Student: The target is a pyridoxamine 5'-phosphate oxidase N-terminal domain-containing protein: MSSLDSILKNSLSQASPHTKEVYSQNPLTANEVIELANSRVLTLAATVRPDGRPHLSPTDLVVVDGVFYLGVDMSMARYRNLRQNPAVTVMLADGWKRQAILEGNADFLDMKSETARGVLEAQKKKYGWVTDALAEFRPAKAFTWKTK

The starting antibody Fv, numbered sequentially along each chain, is: VH: DVQLQESGPSLVKPSQTLSLTCSVTGDSIGRFDLSWIRKFPGNRLEYMGYVEFDGDTEYNPSLKSRISITRDTSKNQYYLDLNSVTTEDTATYYCANSGLYYWGQGTLVTVSA VL: DIVLTQSPATLSVTPGNSVSLSCRASQSPDIALHWYQQKSHESPRLLIKAVDFLMSGIPSRFSGSGSGTDFTLSINSVETEDFGMYFCQQSDDGSSTFGGGTKLEIK

Modelled complex:
């Protein structure tokens, strides 16, 4: 069972009755979440500003060997937010058809590492561009939905 | 692919406000941070600032008192207003995405009486 | 703000020869140092991101290097299409600035 399989399962089992009712009807599998994350769907990141207010912006997201990575330019607010608070929620949305909400933390990579260089190649392949920072995103909770 | 195009007047008088529009097409994700950059006649580039998806802005400190970058998400357009211009604001103005990978073609704005 | 000083201001080269363009920062931009090419009547084109990461579609004769405050763009075997302006840019947290540019011209 992959780490993501366990996260999906545990997120529902530990959810409030209302949340469980909403998100257990048509969930995505772990493979479907990875497939959604590998597509060019609307991908948003919610981060925490230094003053505690939420910040929401589109983000690059790539998956390499089952691990999620966020692309972040060092000049942007999302970089500053994650530097002081690693909490991040990512939403993936293929319109009305499929959605995933992933809650977790992100930690920056050493950009000179072989891991970071491999992630940059994946980012370039997916988007045609790269960022000057990368963060490994580790979901701890996940809530998903698809149409029948 | 993303395509960007600047539009606006090519001539502005001193003390007036320079107003430009950047129109963005071809990106179904549609909501990205947009930057303005200008190139002076001597080939010097200046980063002017950007507006984020949520409307937050960051401006070059040297321009902060005179600049406003805004957006209209319903039209997928971004705007640059630069107040109280002088002849030293004569430049080619570019819009670009936050990573400066996609650039508009640029528009020359001359400030003269 | 980080001031970027490019040298030389103009570099004359015969096609086929190799060149190096310098960008020096007043303080380290970490790895947030990028290189652009701008040919006459064109918009800038991003060549290299984050010191040494070559963008898609850019010829492999271009490479970047450096650390700390000293950075270099290298062009191995210059071709006639490479003539034009080259700029470095930093995007470290809190600011974004360009260098003054190096003009690469035919000798």
């Amino acid at each position: 069972m992959s780490s993501l399989d366990s996260i999906l399962k545990n997120s529902l089992s530990q959810a409030s009755p209302h949340t469980k009712e909403v998100y257990s009807q048509n969930p995505l599998t772990a493979n479907e979440v990875i497939e959604l994350a590998n597509s060019r769907v609307l991908t948003l990141a919610a981060t925490v500003r230094p003053d505690g207010r939420p910040h929401l912006s589109p983000t690059d997201l790539v998956v390499v060997d089952g691990v999620f990575y966020l692309g972040v330019d060092m000049s942007m607010a999302r970089y500053r937010n994650l530097r002081q608070n690693p909490a991040v929620t990512v939403m993936l949305a293929d319109g009305w058809k499929r959605q995933a909400i992933l809650e977790g933390n992100a930690d920056f990579l050493d950009m000179k590492s072989e891991t970071a260089r491999g992630v940059l190649e994946a980012q370039k392949k997916k988007y045609g561009w790269v960022t000057d920072a990368l963060a490994e995103f580790r979901p701890a909770k996940a809530f998903t939905w698809k149409t029948k | 692919d993303v395509q960007l195009q600047e539009s606006g007047p090519s001539l502005v008088k001193p003390s007036q406000t320079l107003s430009l529009t950047c129109s963005v097409t071809g990106d179904s994700i549609g909501r990205f941070d947009l930057s303005w950059i200008r190139k002076f006649p001597g080939n010097r580039l200046e980063y002017m600032g950007y507006v984020e998806f949520d409307g937050d802005t960051e401006y070059n400190p040297s321009l902060k008192s005179r600049i406003s970058i805004t957006r209209d998400t319903s039209k997928n357009q971004y705007y640059l207003d630069l107040n109280s211009v002088t002849t030293e604001d004569t430049a080619t103005y570019y819009c670009a995405n936050s990573g400066l990978y996609y650039w508009g073609q640029g528009t020359l704005v001359t400030v003269s009486a | 703000d980080i001031v970027l000083t490019q040298s030389p201001a103009t570099l004359s080269v015969t096609p086929g020869n190799s060149v190096s363009l310098s960008c020096r920062a007043s303080q380290s931009p970490d790895i947030a140092l990028h290189w652009y090419q701008q040919k006459s009547h064109e918009s800038p084109r991003l060549l290299i991101k984050a010191v040494d990461f070559l963008m898609s579609g850019i010829p492999s004769r271009f490479s970047g290097s450096g650390s700390g405050t000293d950075f270099t763009l290298s062009i191995n075997s210059v071709e006639t299409e490479d003539f034009g302006m080259y700029f470095c840019q930093q995007s470290d947290d809190g600011s974004s600035t360009f260098g003054g540019g190096t003009k690469l011209e035919i000798k």

All structures and outcomes here are model predictions, untested by experiment.

Is there any binding benefit from heavy S98Y with light D93V? Heavy S98 rests against target M76, while light D93 grazes M74 and Y79.

Tutor: None, it is a predicted liability. Y98 shifts to target D73 and T131, V93 finds no lasting partner, and heavy Y101 loses target G128 and W129. The larger ring may displace the neighbouring loop.

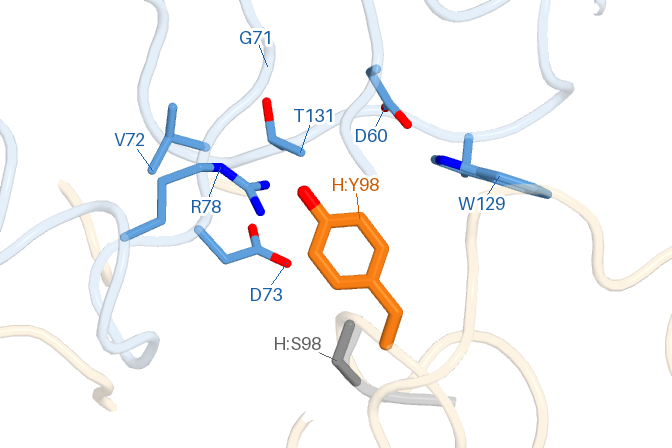
Heavy S98Y near target D73, W129 and T131, with the old side chain gray, the new one orange and target residues blue. The close-ups each come from a single predicted structure, whose polar contacts are dashed; a bond that most other predictions lack is treated as absent in the text.

Student: What would you expect from heavy D56E/Y101V with light S91G? D56 forms a salt bridge with target R49, Y101 contacts G128 and W129, and S91 hydrogen-bonds to D132.

Tutor: Expect much weaker binding, with no reliable docking arrangement. Losing Y101's ring and hydroxyl could matter, but no substitution is isolated.

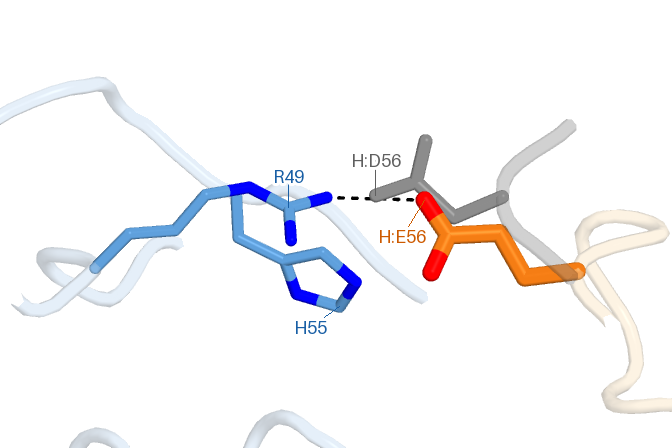
Heavy D56E beside target R49 and H55.

Student: Does heavy I29N/D33E/Y102P compromise recognition? I29 brushes target R40 and L42, D33 lies against M76, and Y102 has no stable contact.

Tutor: Yes, severely in the prediction. The placement becomes uncertain, so contacts cannot explain it. Proline or the loss of a hydrophobic residue might distort the binder's loops.

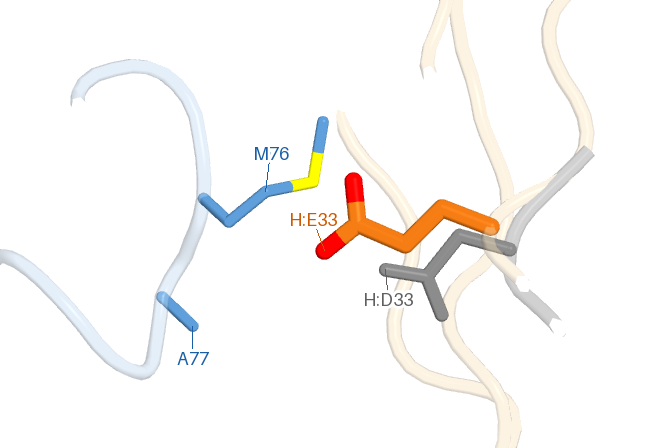
Heavy D33E, overlaid on the earlier design's pose, near target M76 and A77.

Student: Rank heavy D54H with light S91L against the running best. D54 pairs with target R49, and S91 hydrogen-bonds to D132.

Tutor: The running best, still the starting design, is predicted to bind more strongly. H54 hydrogen-bonds to target L56's backbone, and L91 meets M74 and S75. These apparently fail to repay the lost salt bridge and hydrogen bonds.

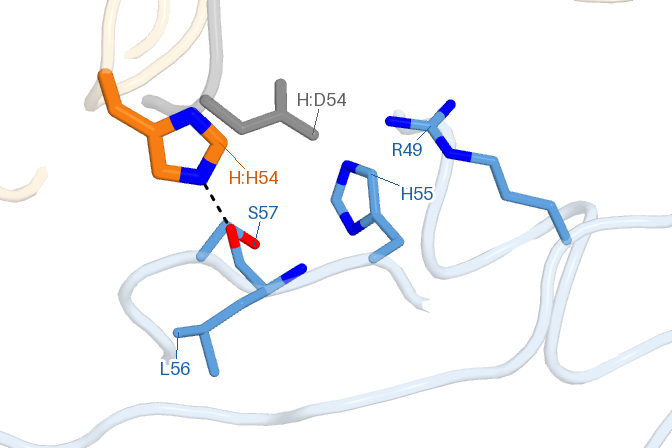
Heavy D54H near target R49, H55 and L56.

Student: Any benefit from heavy I29F with light K49F? I29 skims target R40 and L42, while framework residue K49 pairs with D73 and lies along V130, T131 and D132.

Tutor: None, predicted binding weakens and the pose is unreliable. Phenylalanine cannot replace lysine's positive charge beside those aspartates, a plausible cause, though I29F may contribute.

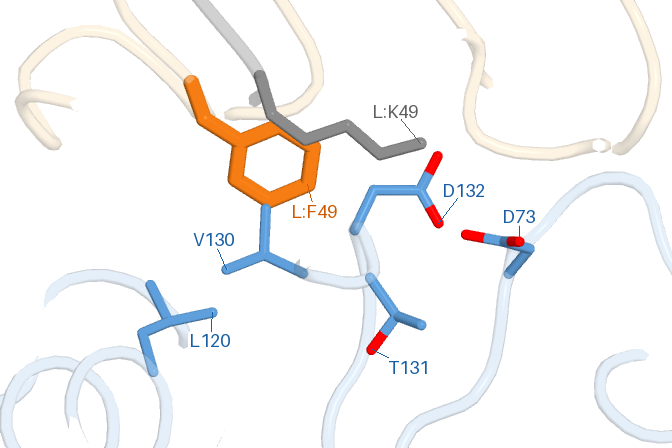
Light K49F near target D73, V130 and D132.

Student: What would you expect from heavy Y50F/S98R with light D52S? Both heavy residues touch target M76, and D52 forms a salt bridge with R117.

Tutor: Expect far weaker binding, without a trustworthy pose. Removing the negative charge facing R117 is one suspect among three.

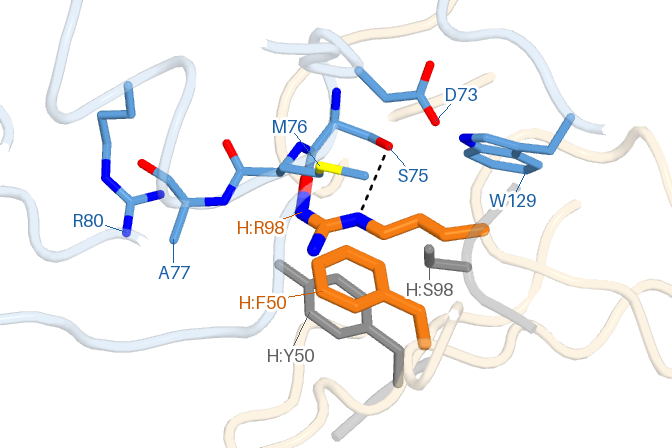
Heavy Y50F/S98R near target S75, M76 and R80.

Student: Does heavy F53M with light A32H/D52Y compromise recognition? Heavy F53 sits on target P58, A32 grazes M74 and D132, and D52 pairs with R117.

Tutor: Yes, predicted recognition falls sharply, and the docking is uncertain. Again the partner for R117 is gone, although histidine might also crowd the space that alanine occupies.

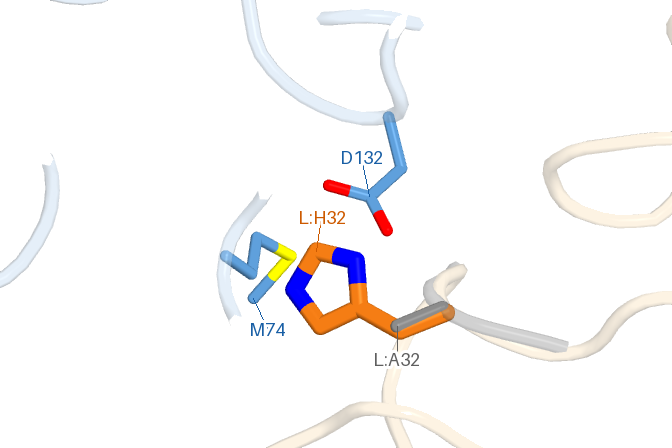
Light A32H, overlaid on the earlier design's pose, beside target M74 and D132.

Student: Rank heavy G99S with light I31Y/D92R against the running best. G99 brushes target D73, I31 contacts M111, and D92 brushes M74.

Tutor: The variant appears far stronger in the model and becomes the running best. Y31 spans target M111 and K112, while S99 and R92 remain peripheral. Light D30 and A32 now press on M74, and light D93 makes a backbone hydrogen bond to it, although light S91 loses its bond to D132. Broader packing probably helps, but the substitutions share the credit.

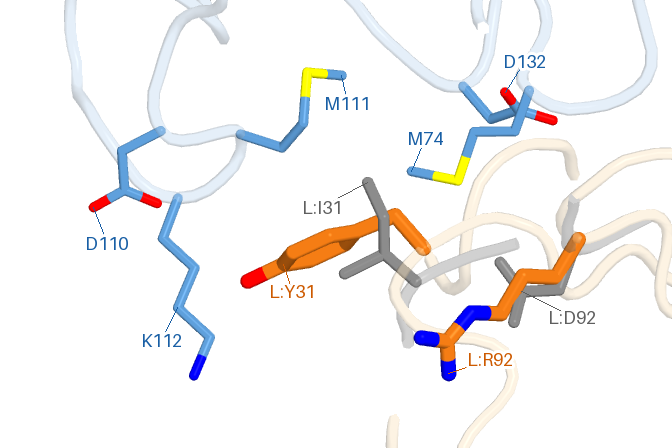
Light I31Y/D92R near target M74, M111 and K112.

Student: Any benefit from heavy Y102R with light K49P? Y102 now lies against target W129, and K49 still contacts D73 and V130 through D132.

Tutor: None, it is a predicted liability. R102 only skims Y127 and W129, P49 retains just V130, and light H34 loses D132. Both replacements of K49 accompany weaker predictions, suggesting that its long, charged side chain suits this acidic patch.

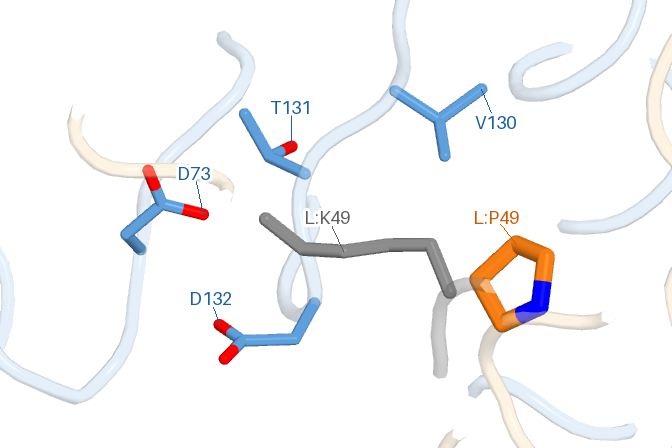
Light K49P near target D73, V130 and D132.

Student: What would you expect from light D30K/S91G/G94L? D30 touches target M74, S91 bonds backbone to backbone with S75, and G94 grazes M74, S75 and R80.

Tutor: Expect roughly unchanged binding, so the running best stays. K30 still touches M74, G91 keeps the backbone bond, and L94 remains marginal. These contacts seem to depend little on side-chain identity.

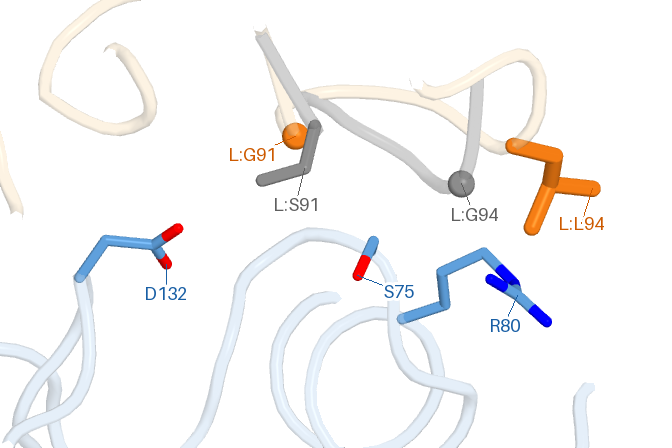
Light S91G/G94L near target S75, R80 and D132.

Student: Does heavy F53L with light D93S compromise recognition? F53 covers target P58, and D93 has its backbone bond to M74.

Tutor: No, predicted recognition is about the same, and neither is kept. Leucine still covers P58, so an aliphatic side chain apparently suffices. S93 loses the backbone bond, while light S91 regains target D132.

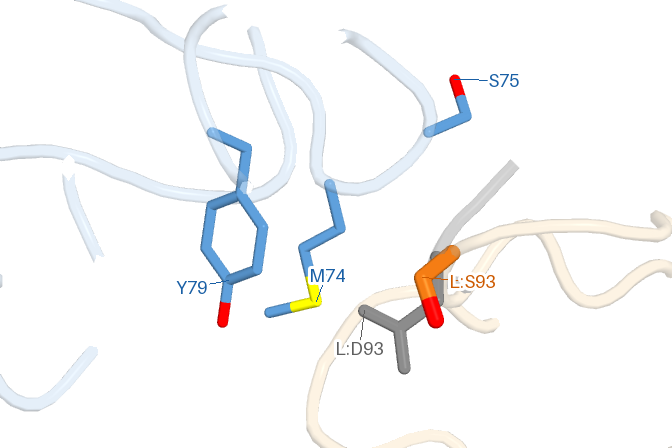
Light D93S near target M74, S75 and Y79.

Student: Rank light Y31W/F53Y against the running best. Y31 contacts target M111 and K112, and light F53 nestles among L120, E121, K124 and V130.

Tutor: They look equivalent in the model, so nothing carries forward. Both new rings keep those neighbours. Y53 adds a hydrogen bond to E121, but light L54 loses one to K124, perhaps cancelling the gain.

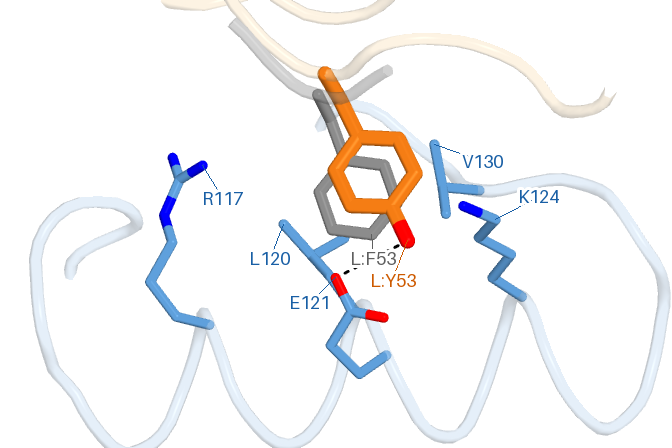
Light F53Y among target L120, E121, K124 and V130.

Student: Any benefit from heavy R31L with light G94S? R31 pairs with target D60 and touches W129, but sits near the similarly charged R78. G94 brushes M74, S75 and R80.

Tutor: Yes, a predicted benefit, making this the running best. L31 has no persistent contact and S94 stays peripheral, but heavy Y101 gains packing on target G128, and light S56 on K124. Relieving repulsion from R78 may outweigh the lost salt bridge, though G94S could contribute.

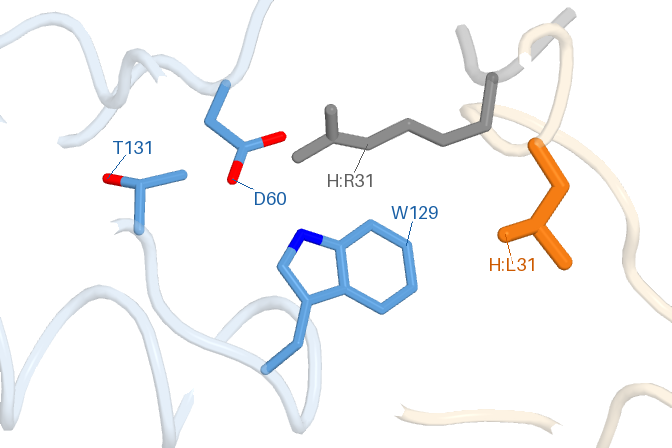
Heavy R31L near target D60, W129 and T131.

Student: What would you expect from light Y31F/A32G/F53H/L54V? Y31 touches target M111 and K112, A32 touches M74 and D132, F53 contacts L120, E121, K124 and V130, and L54 skims K124.

Tutor: Expect much weaker binding. F31 keeps its partners and V54 makes a backbone bond to K124, but G32 loosens and H53 retains only L120 and V130. Heavy Y101 also loses packing. Shrinking two well-fitted nonpolar side chains is a likely cause.

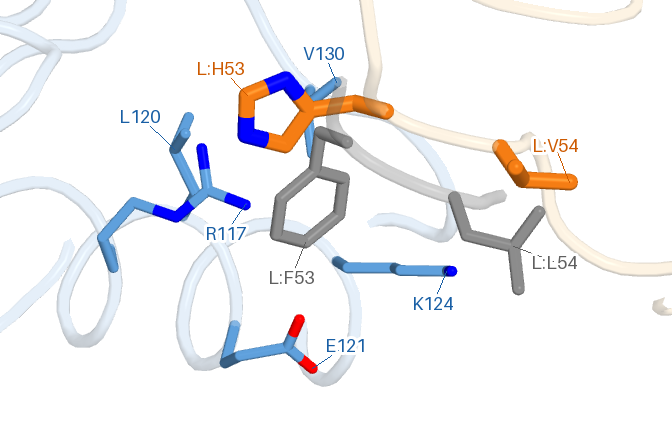
Light F53H/L54V near target L120, E121, K124 and V130.

Student: Does heavy D56E/S98R with light L54K/S95L compromise recognition? D56 pairs with target R49, S98 touches M76, L54 grazes K124, and S95 has no regular partner.

Tutor: No, predicted recognition improves, and this candidate becomes the running best. E56 keeps the salt bridge, and R98 reaches target S75's backbone with a hydrogen bond while retaining M76. Heavy F53 gains target S57, though heavy Y50 and E58 lose contacts. K54 and L95 add little directly. R98's reach may help, but both heavy substitutions also appear in much poorer candidates, so context evidently matters.

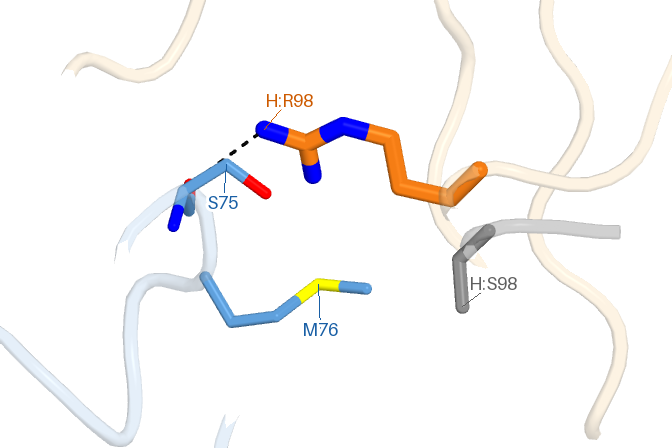
Heavy S98R beside target S75 and M76.

Student: Rank heavy E56I with light S91R against the running best. E56 pairs with target R49, and S91 has its backbone bond to S75.

Tutor: The running best is predicted to bind far more strongly. I56 hardly reaches R49. R91 gains a salt bridge to target D73 and another hydrogen bond to S75, yet these do not compensate. The lost R49 pairing or crowding at position 91 could be responsible.

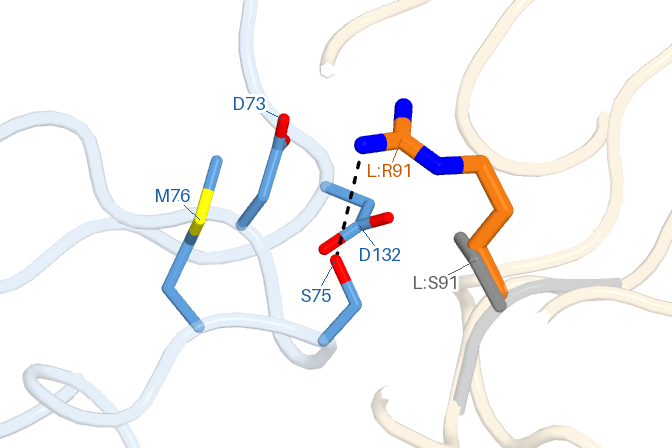
Light S91R near target D73, S75 and D132.

Student: Which design comes out best overall?

Tutor: The one carrying heavy R31L/D56E/S98R/G99S and light I31Y/L54K/D92R/G94S/S95L. It has a confidently modelled interface and far better predicted binding than the start.

Its sequence is: VH: DVQLQESGPSLVKPSQTLSLTCSVTGDSIGLFDLSWIRKFPGNRLEYMGYVEFDGETEYNPSLKSRISITRDTSKNQYYLDLNSVTTEDTATYYCANRSLYYWGQGTLVTVSA VL: DIVLTQSPATLSVTPGNSVSLSCRASQSPDYALHWYQQKSHESPRLLIKAVDFKMSGIPSRFSGSGSGTDFTLSINSVETEDFGMYFCQQSRDSLSTFGGGTKLEIK

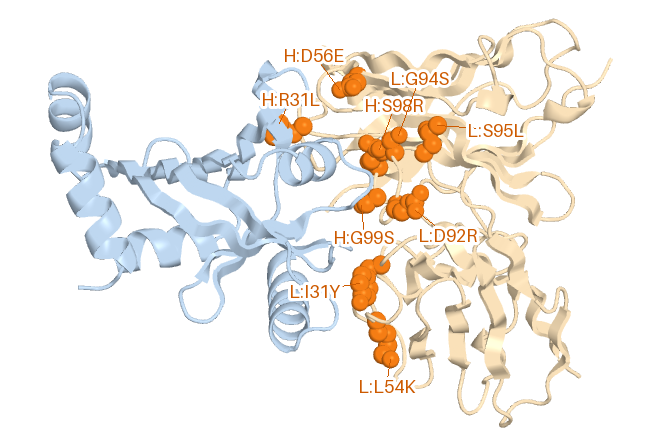
The whole final complex, with the target pale blue, the binder pale orange and side chains that differ from the start as orange spheres.

Student: What does this target want from a binder?

Tutor: The predictions favor matched charges: an acid at heavy 56 for target R49, aspartate at light 52 for R117, and lysine at light 49 for D73, with light H34 hydrogen-bonding to D132.

They also favor aromatic rings. Tyrosine or tryptophan at light 31 covers target M111 and K112, phenylalanine or tyrosine at light 53 fits between L120 and V130, and heavy Y101 and Y102 meet G128 and W129. Nonpolar heavy 31 and 53 suit target P58, light A32 fits against M74 and D132, and heavy R98 can reach S75 and M76.

Removing those charge pairs or heavy D54, shrinking the rings at light 53 or heavy 101, and adding bulk at light 91 all look best avoided. Since substitutions always come in groups here, each single-position preference remains an inference.